The starting design is a 76-residue minibinder that lays its first strand along a strand of its target, a HIT domain-containing protein. Structures and outcomes alike are computed rather than measured, with the effect of each change inferred from a predicted interface.

Target: MDYEQLKIKSYKHWDLYLHENQCYLGRVFLLLKNETGVEDFLAIEGEARDEFFRIGIDVKIALKTLFQPDKMNYAALSNTSPAIHVHIVPRYQDEREFAGVLFKDTRWGSNYAPYDRSFELEESVLFKIRDALKEQL

Starting design: SIFDDDEIIVFSEDLDELIDDFDFDGDDEDEFNFLIANLYEEDGKYYVYYRLLKLKYKDGKLEILEEKSYTLEVDI

Binder Asn33, Leu35 and Ala37 pair through the backbone with target Tyr74, Ala76 and Ser78. On the same strand, binder Phe32 rests on target Phe53, Gly56, Ile57 and Tyr74, while binder Phe34 sits among target Phe41, Phe52, Tyr74 and Val86. The binder's acidic N-terminal loop reaches target Arg117, and its helix lies by target Arg107 and Asn111. Each step edits the incumbent, the best binder so far.

The first step, D5S, I19L, F24E and N38Q, is predicted to reduce affinity greatly relative to the incumbent. Of the replaced binder residues, only Ile19 in the helix makes a substantial contact, against target Asn111. The variant has no reliable pose, so the contacts cannot say which edit is responsible.

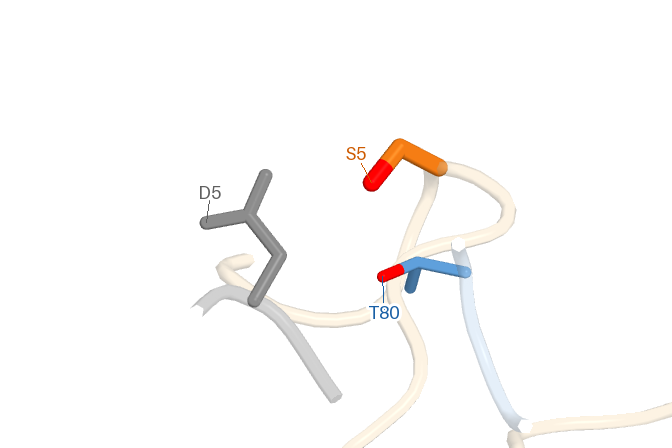
D5S near target Thr80, with the variant overlaid on the earlier pose, the old side chain gray, the new one orange and the target blue. Dashes in these pictures mark polar contacts in a single prediction; the text counts only contacts that most of the models share.

Carrying E7Q, I19A, D25S and A37E, the binder is expected to attach far less firmly. Binder Glu7 had formed a salt bridge with target Arg117, which neutral glutamine cannot do, and A37E puts a larger, charged group on the paired strand. Either could contribute, but no clear placement emerges to confirm it.

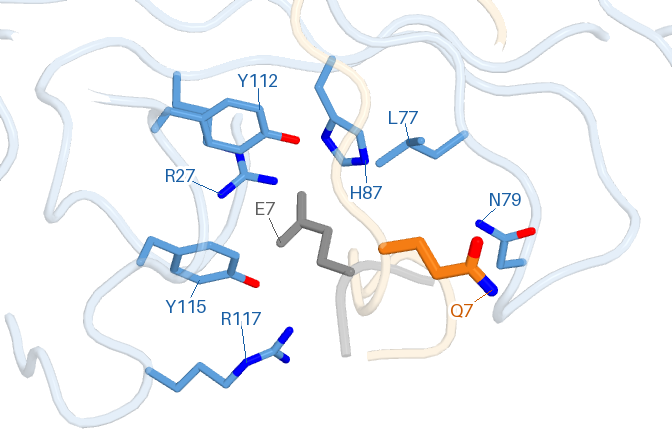
E7Q among target Arg27, Leu77, His87, Tyr112, Tyr115 and Arg117.

The calculations indicate that N33D with L35I strongly disfavors complex formation. Both positions lie in the binder's first strand and bond to the target's backbone, the former at Tyr74 and the latter at Tyr74 and Ala76. The new residues keep the main-chain groups those bonds require, so the old contacts do not explain why the pose becomes uncertain.

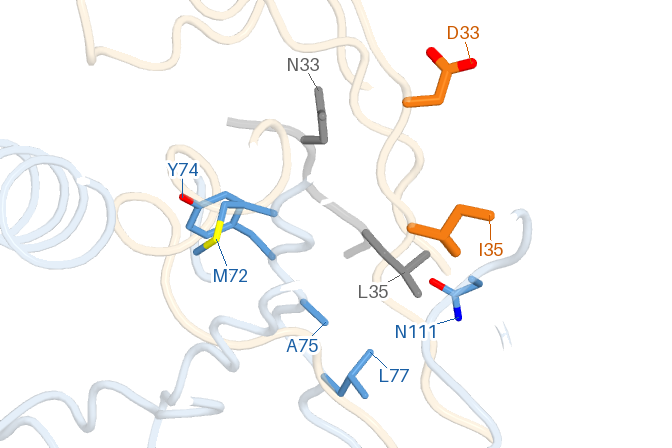
L35I and N33D overlaid on the earlier pose, beside target Met72, Tyr74, Ala75 and Leu77.

The binder with D16L, F24Y, E29K and F34S falls far short of the incumbent in modelled binding. Serine cannot fill the largely aromatic pocket that held binder Phe34, and leucine cannot keep the salt bridge from binder Asp16 to target Arg107. Both are plausible costs, though the variant cannot be placed with confidence.

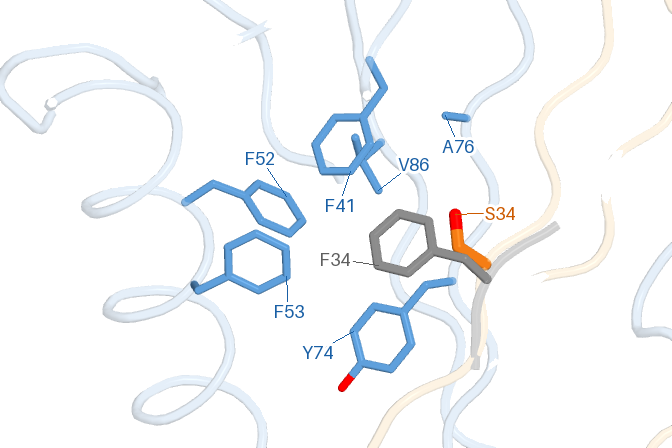
F34S overlaid on the earlier pose, among target Phe41, Phe52, Tyr74 and Val86.

Next, D20E with F32I is predicted to reduce affinity sharply. Binder Ile32 still touches target Phe53 and Tyr74 but no longer reaches Gly56 or Ile57, and binder Asp28 and Glu31 lose their hydrogen bonds to target Lys60. Binder Asp20 had only grazed the target, so the likelier cause is that a short, branched side chain covers less of the target's helix than a ring does.

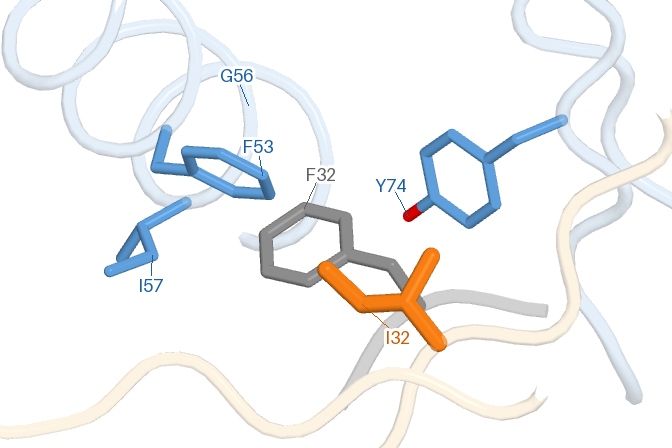
F32I beside target Phe53, Gly56, Ile57 and Tyr74.

With E7L, D16N, I36F and L39H, the binder is expected to hold less firmly. Binder Phe36 extends its packing from target Leu42 to Asp40 and Ala76, and binder His39 hydrogen-bonds to target Asn79. However, the salt bridges from binder positions 7 and 16 to target Arg117 and Arg107 are gone, which may outweigh the added packing.

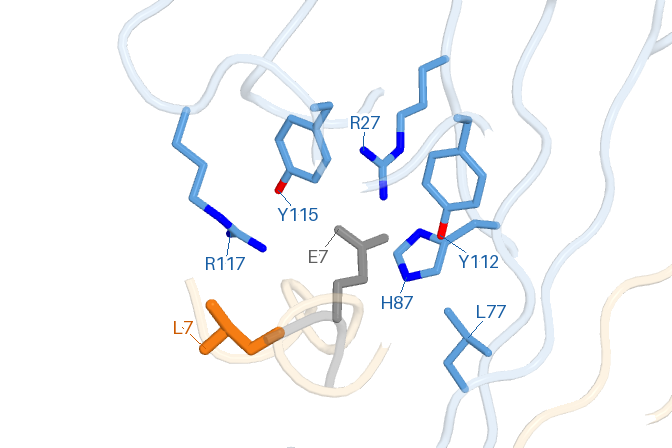
E7L among target Arg27, Leu77, His87 and Arg117.

By calculation, E29M with F34L weighs heavily against forming the complex. Binder Glu29 had touched target Lys60 and Ile61, and binder Phe34 had occupied the aromatic pocket. Leucine is hydrophobic but lacks the ring's size and flat face, so it may fit poorly. With paired edits and no dependable pose, that remains an inference.

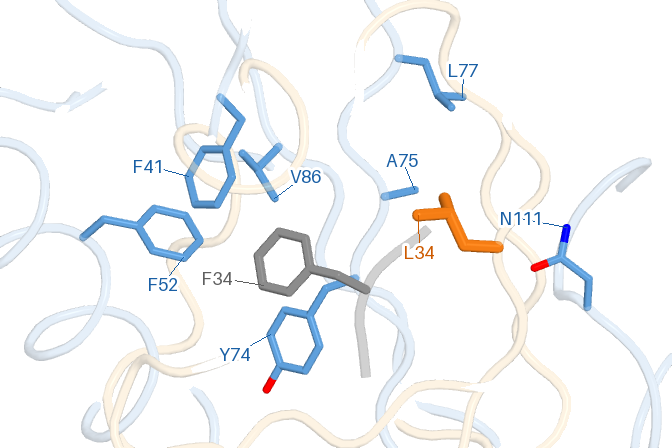
F34L overlaid on the earlier pose, among target Phe41, Phe52, Tyr74 and Val86.

The binder bearing F3S, I9Y, D28A and N38Y roughly matches the incumbent in predicted binding and is not carried forward. Binder Ser3 gives up the ring's contacts with target Tyr3, Phe29, Leu31 and His85, while binder Tyr38 gains packing and a hydrogen bond at target Asp40, perhaps in compensation. Binder Ala28 keeps its bond to target Lys60, which uses the binder's backbone.

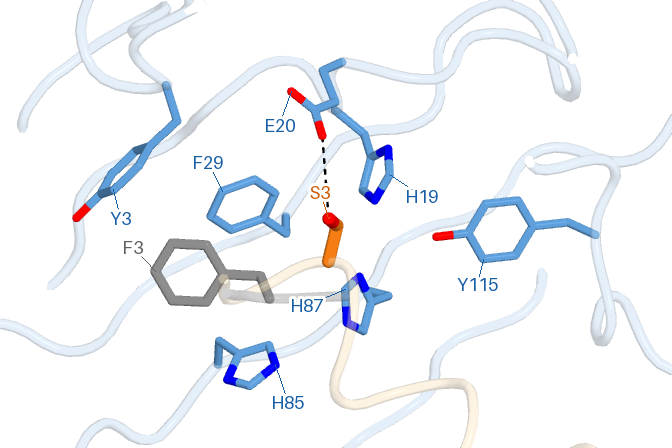
F3S near target Tyr3, His19, Phe29 and His85.

Together, E7K, F34Y, L39A and R51Y are predicted to lower affinity greatly. Lysine puts a positive charge where binder Glu7 had paired with target Arg117, and binder Tyr34 adds a hydroxyl to a ring in hydrophobic surroundings. Repulsion and the cost of burying a polar group are both reasonable suspects, but the variant's position is too uncertain to tell.

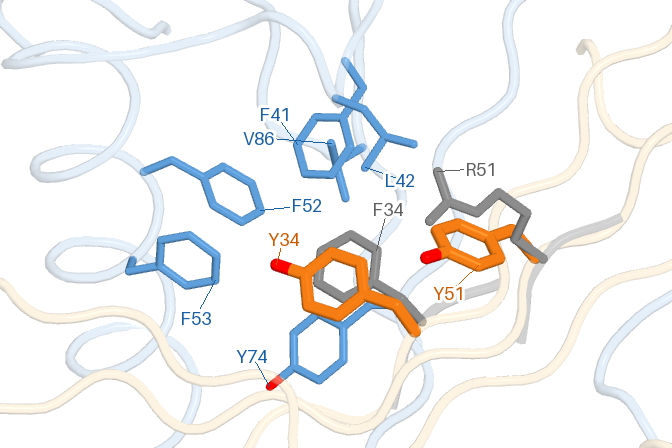
F34Y and R51Y with target Phe41, Leu42, Phe52, Tyr74 and Val86.

Carrying I2N, D4W, E29I and Y57R, the binder is expected to attach much more weakly. Binder Asp4 had formed a salt bridge with target Arg117, while binder Tyr57, on the second strand, had hydrogen-bonded to target Asp50 and leaned on Phe53. Separate parts of the interface change at once, and no trustworthy pose is left to apportion the loss.

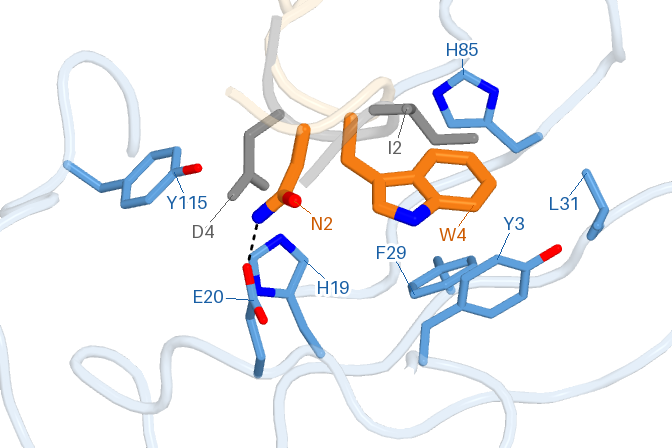
D4W and I2N near target Tyr3, His19, Glu20, Phe29 and His85.

The calculations indicate that F11L, D16P, E29G and L35M strongly disfavor association. Binder Phe11 had rested on target Pro114. Proline removes the charge that binder Asp16 offered target Arg107 and may distort the helix, while glycine may loosen the loop before the paired strand. These are chemical expectations only, since the variant finds no settled placement.

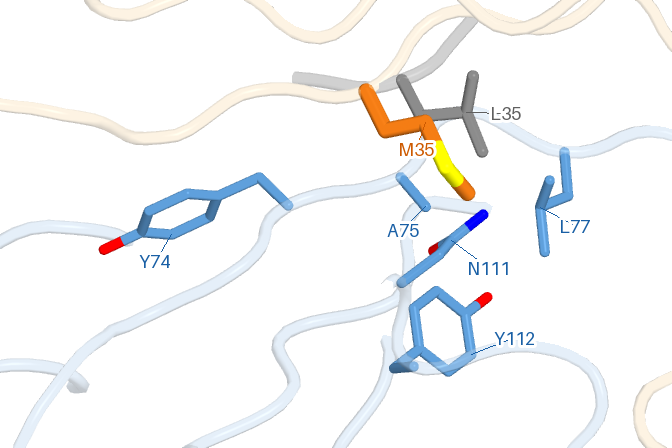
L35M beside target Tyr74, Ala75, Leu77, Asn111 and Tyr112.

The binder with D4S and D6E is about level with the incumbent in modelled binding, so the incumbent stays. Binder Ser4 trades the salt bridge for hydrogen bonds to target His19 and Arg117, and the longer binder Glu6 reaches target His85 while staying on Leu77. Binder Ile8 and Phe11 also gain packing. The charge at position 4 thus seems replaceable when other contacts form.

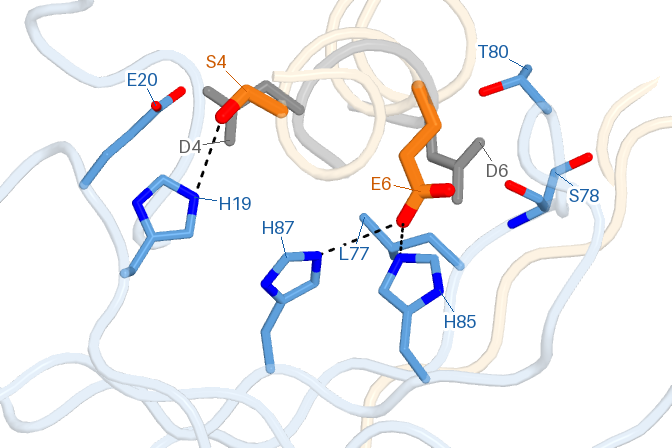
D6E and D4S near target His19, Leu77, His85 and His87.

The combination of F3Y, E7S, F32M and R51N is predicted to reduce affinity. Binder Ser7 touches target Arg117 without a salt bridge, binder Tyr3 loses target Leu31 and His85, and binder Met32 keeps target Phe53, Gly56 and Tyr74 but loses Ile57. New contacts from binder Asp5 apparently do not make up for these scattered losses.

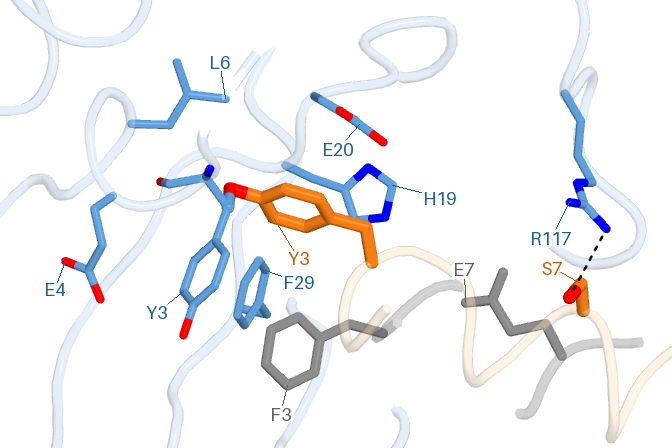
F3Y and E7S with target Tyr3, His19, Phe29 and Arg117.

With E7V and D30A, the binder is expected to attach less firmly. Binder Val7 only brushes target Arg117, giving up both the salt bridge and the packing on Leu77. Binder Ala30 gains target Ile57, but its neighbors lose contacts with target Lys60 and Ile61, so either edit could bear the cost.

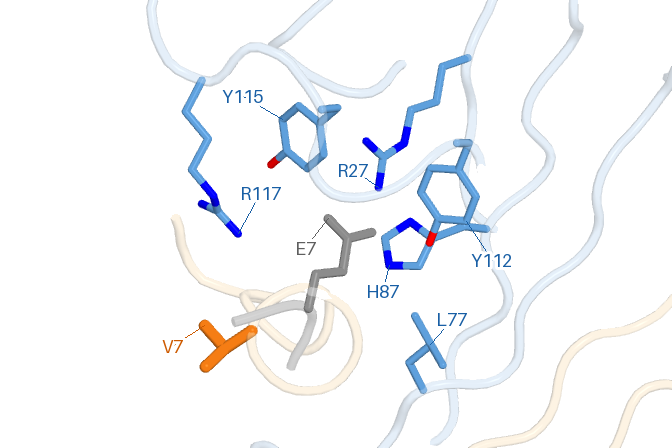
E7V among target Arg27, Leu77, Tyr112, Tyr115 and Arg117.

By calculation, D5A, E29R, L35E and L39A strongly disfavor complex formation. Binder Arg29 brings a positive charge to a position that had bonded to target Lys60, binder Glu35 puts an acid in the middle of the paired strand, and binder Ala39 has little side chain to rest on target Asn79. Binder Asp5 had no lasting contact. With the pose unresolved, none of these can be singled out.

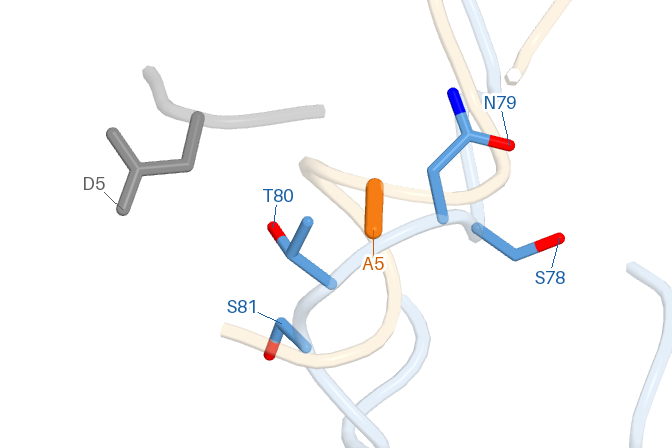
D5A overlaid on the earlier pose, near target Ser78, Asn79, Thr80 and Ser81.

The binder with I8D, D20E, N33D and L35I outperforms the incumbent in predicted binding and replaces it, with all four edits carried forward. Binder Ile8 had no steady contact, whereas Asp8 forms a salt bridge with target Arg117. Nearby, binder Glu7 gains target His87, and binder Phe11 gains target Leu77 and Tyr112. The strand pairing is unchanged, and binder Glu20 has no lasting partner.

N33D and L35I fared badly as a pair, and D20E appeared earlier in a losing variant, so an edit can look very different in different company. The added acid beside target Arg117 is the most plausible source of the gain, but no variant isolates it.

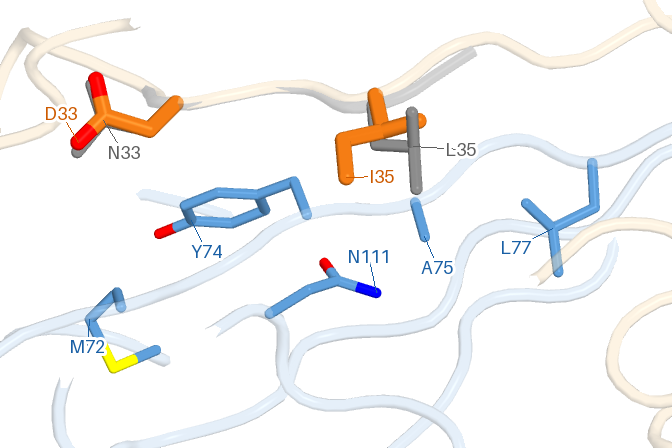
L35I and N33D beside target Met72, Tyr74, Ala75, Leu77 and Asn111.

Next, I19V with E66K is predicted to enhance affinity, and this variant becomes the incumbent. Binder Val19 rests on target Asn111 as isoleucine did, and binder position 66, on the third strand, has no steady target partner before or after. The changes appear elsewhere: binder Glu13 now touches target Pro114, and binder Asp16 and Glu20 engage target Ser110, while binder Asp4 loses a hydrogen bond to target Tyr115. The smaller valine may let the helix settle closer, though its effect cannot be separated from that of the charge reversal.

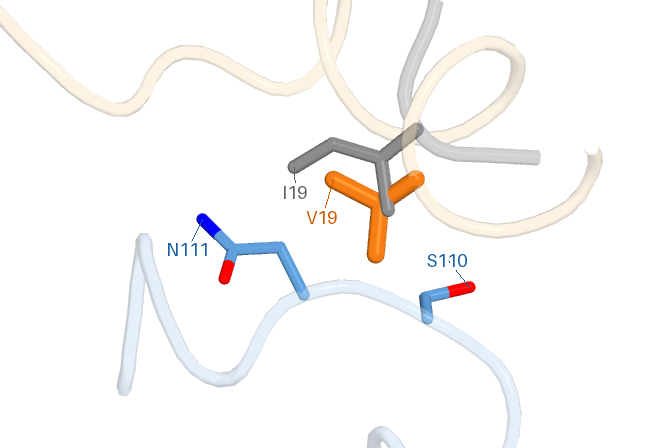
I19V beside target Ser110 and Asn111.

This last incumbent is the best design overall. It carries I8D, I19V, D20E, N33D, L35I and E66K, has a confidently modelled interface, and is predicted to bind far better than the start.

Final design: SIFDDDEDIVFSEDLDELVEDFDFDGDDEDEFDFIIANLYEEDGKYYVYYRLLKLKYKDGKLEILKEKSYTLEVDI

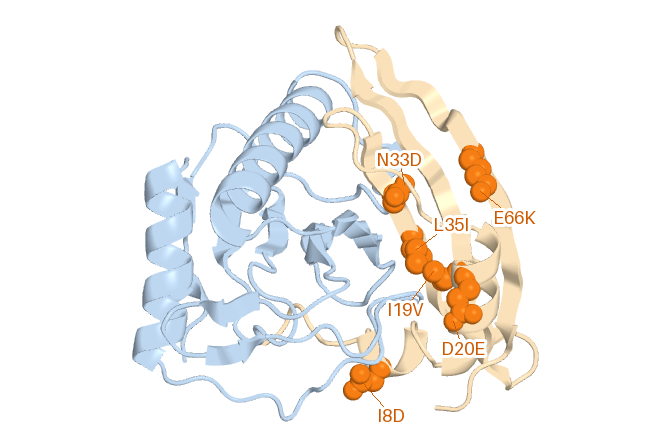
The final complex, with the target pale blue, the binder pale orange and the side chains that differ from the start as orange spheres.

Against this target, the predictions favor a binder strand whose backbone at positions 33, 35 and 37 pairs with target Tyr74, Ala76 and Ser78. They favor phenylalanine at binder position 32, across target Phe53 and Gly56, and at 34, in the pocket of target Phe41, Phe52, Tyr74 and Val86. Binder Leu55, Tyr57 and Leu62 extend the hydrophobic cover over target Phe53. They also favor acids facing the target's arginines, with binder Glu7 and Asp8 at target Arg117 and binder Glu13 and Asp16 at target Arg107, alongside a compact hydrophobic residue at binder position 19.

The computed results argue against replacing binder Phe32 or Phe34, even with other hydrophobic residues, and against removing the acid at binder positions 7, 16 or 29. Every variant that does so is predicted to bind worse, although each carries other edits too. Binder positions 3, 4 and 6 appear more forgiving when other contacts take up the slack.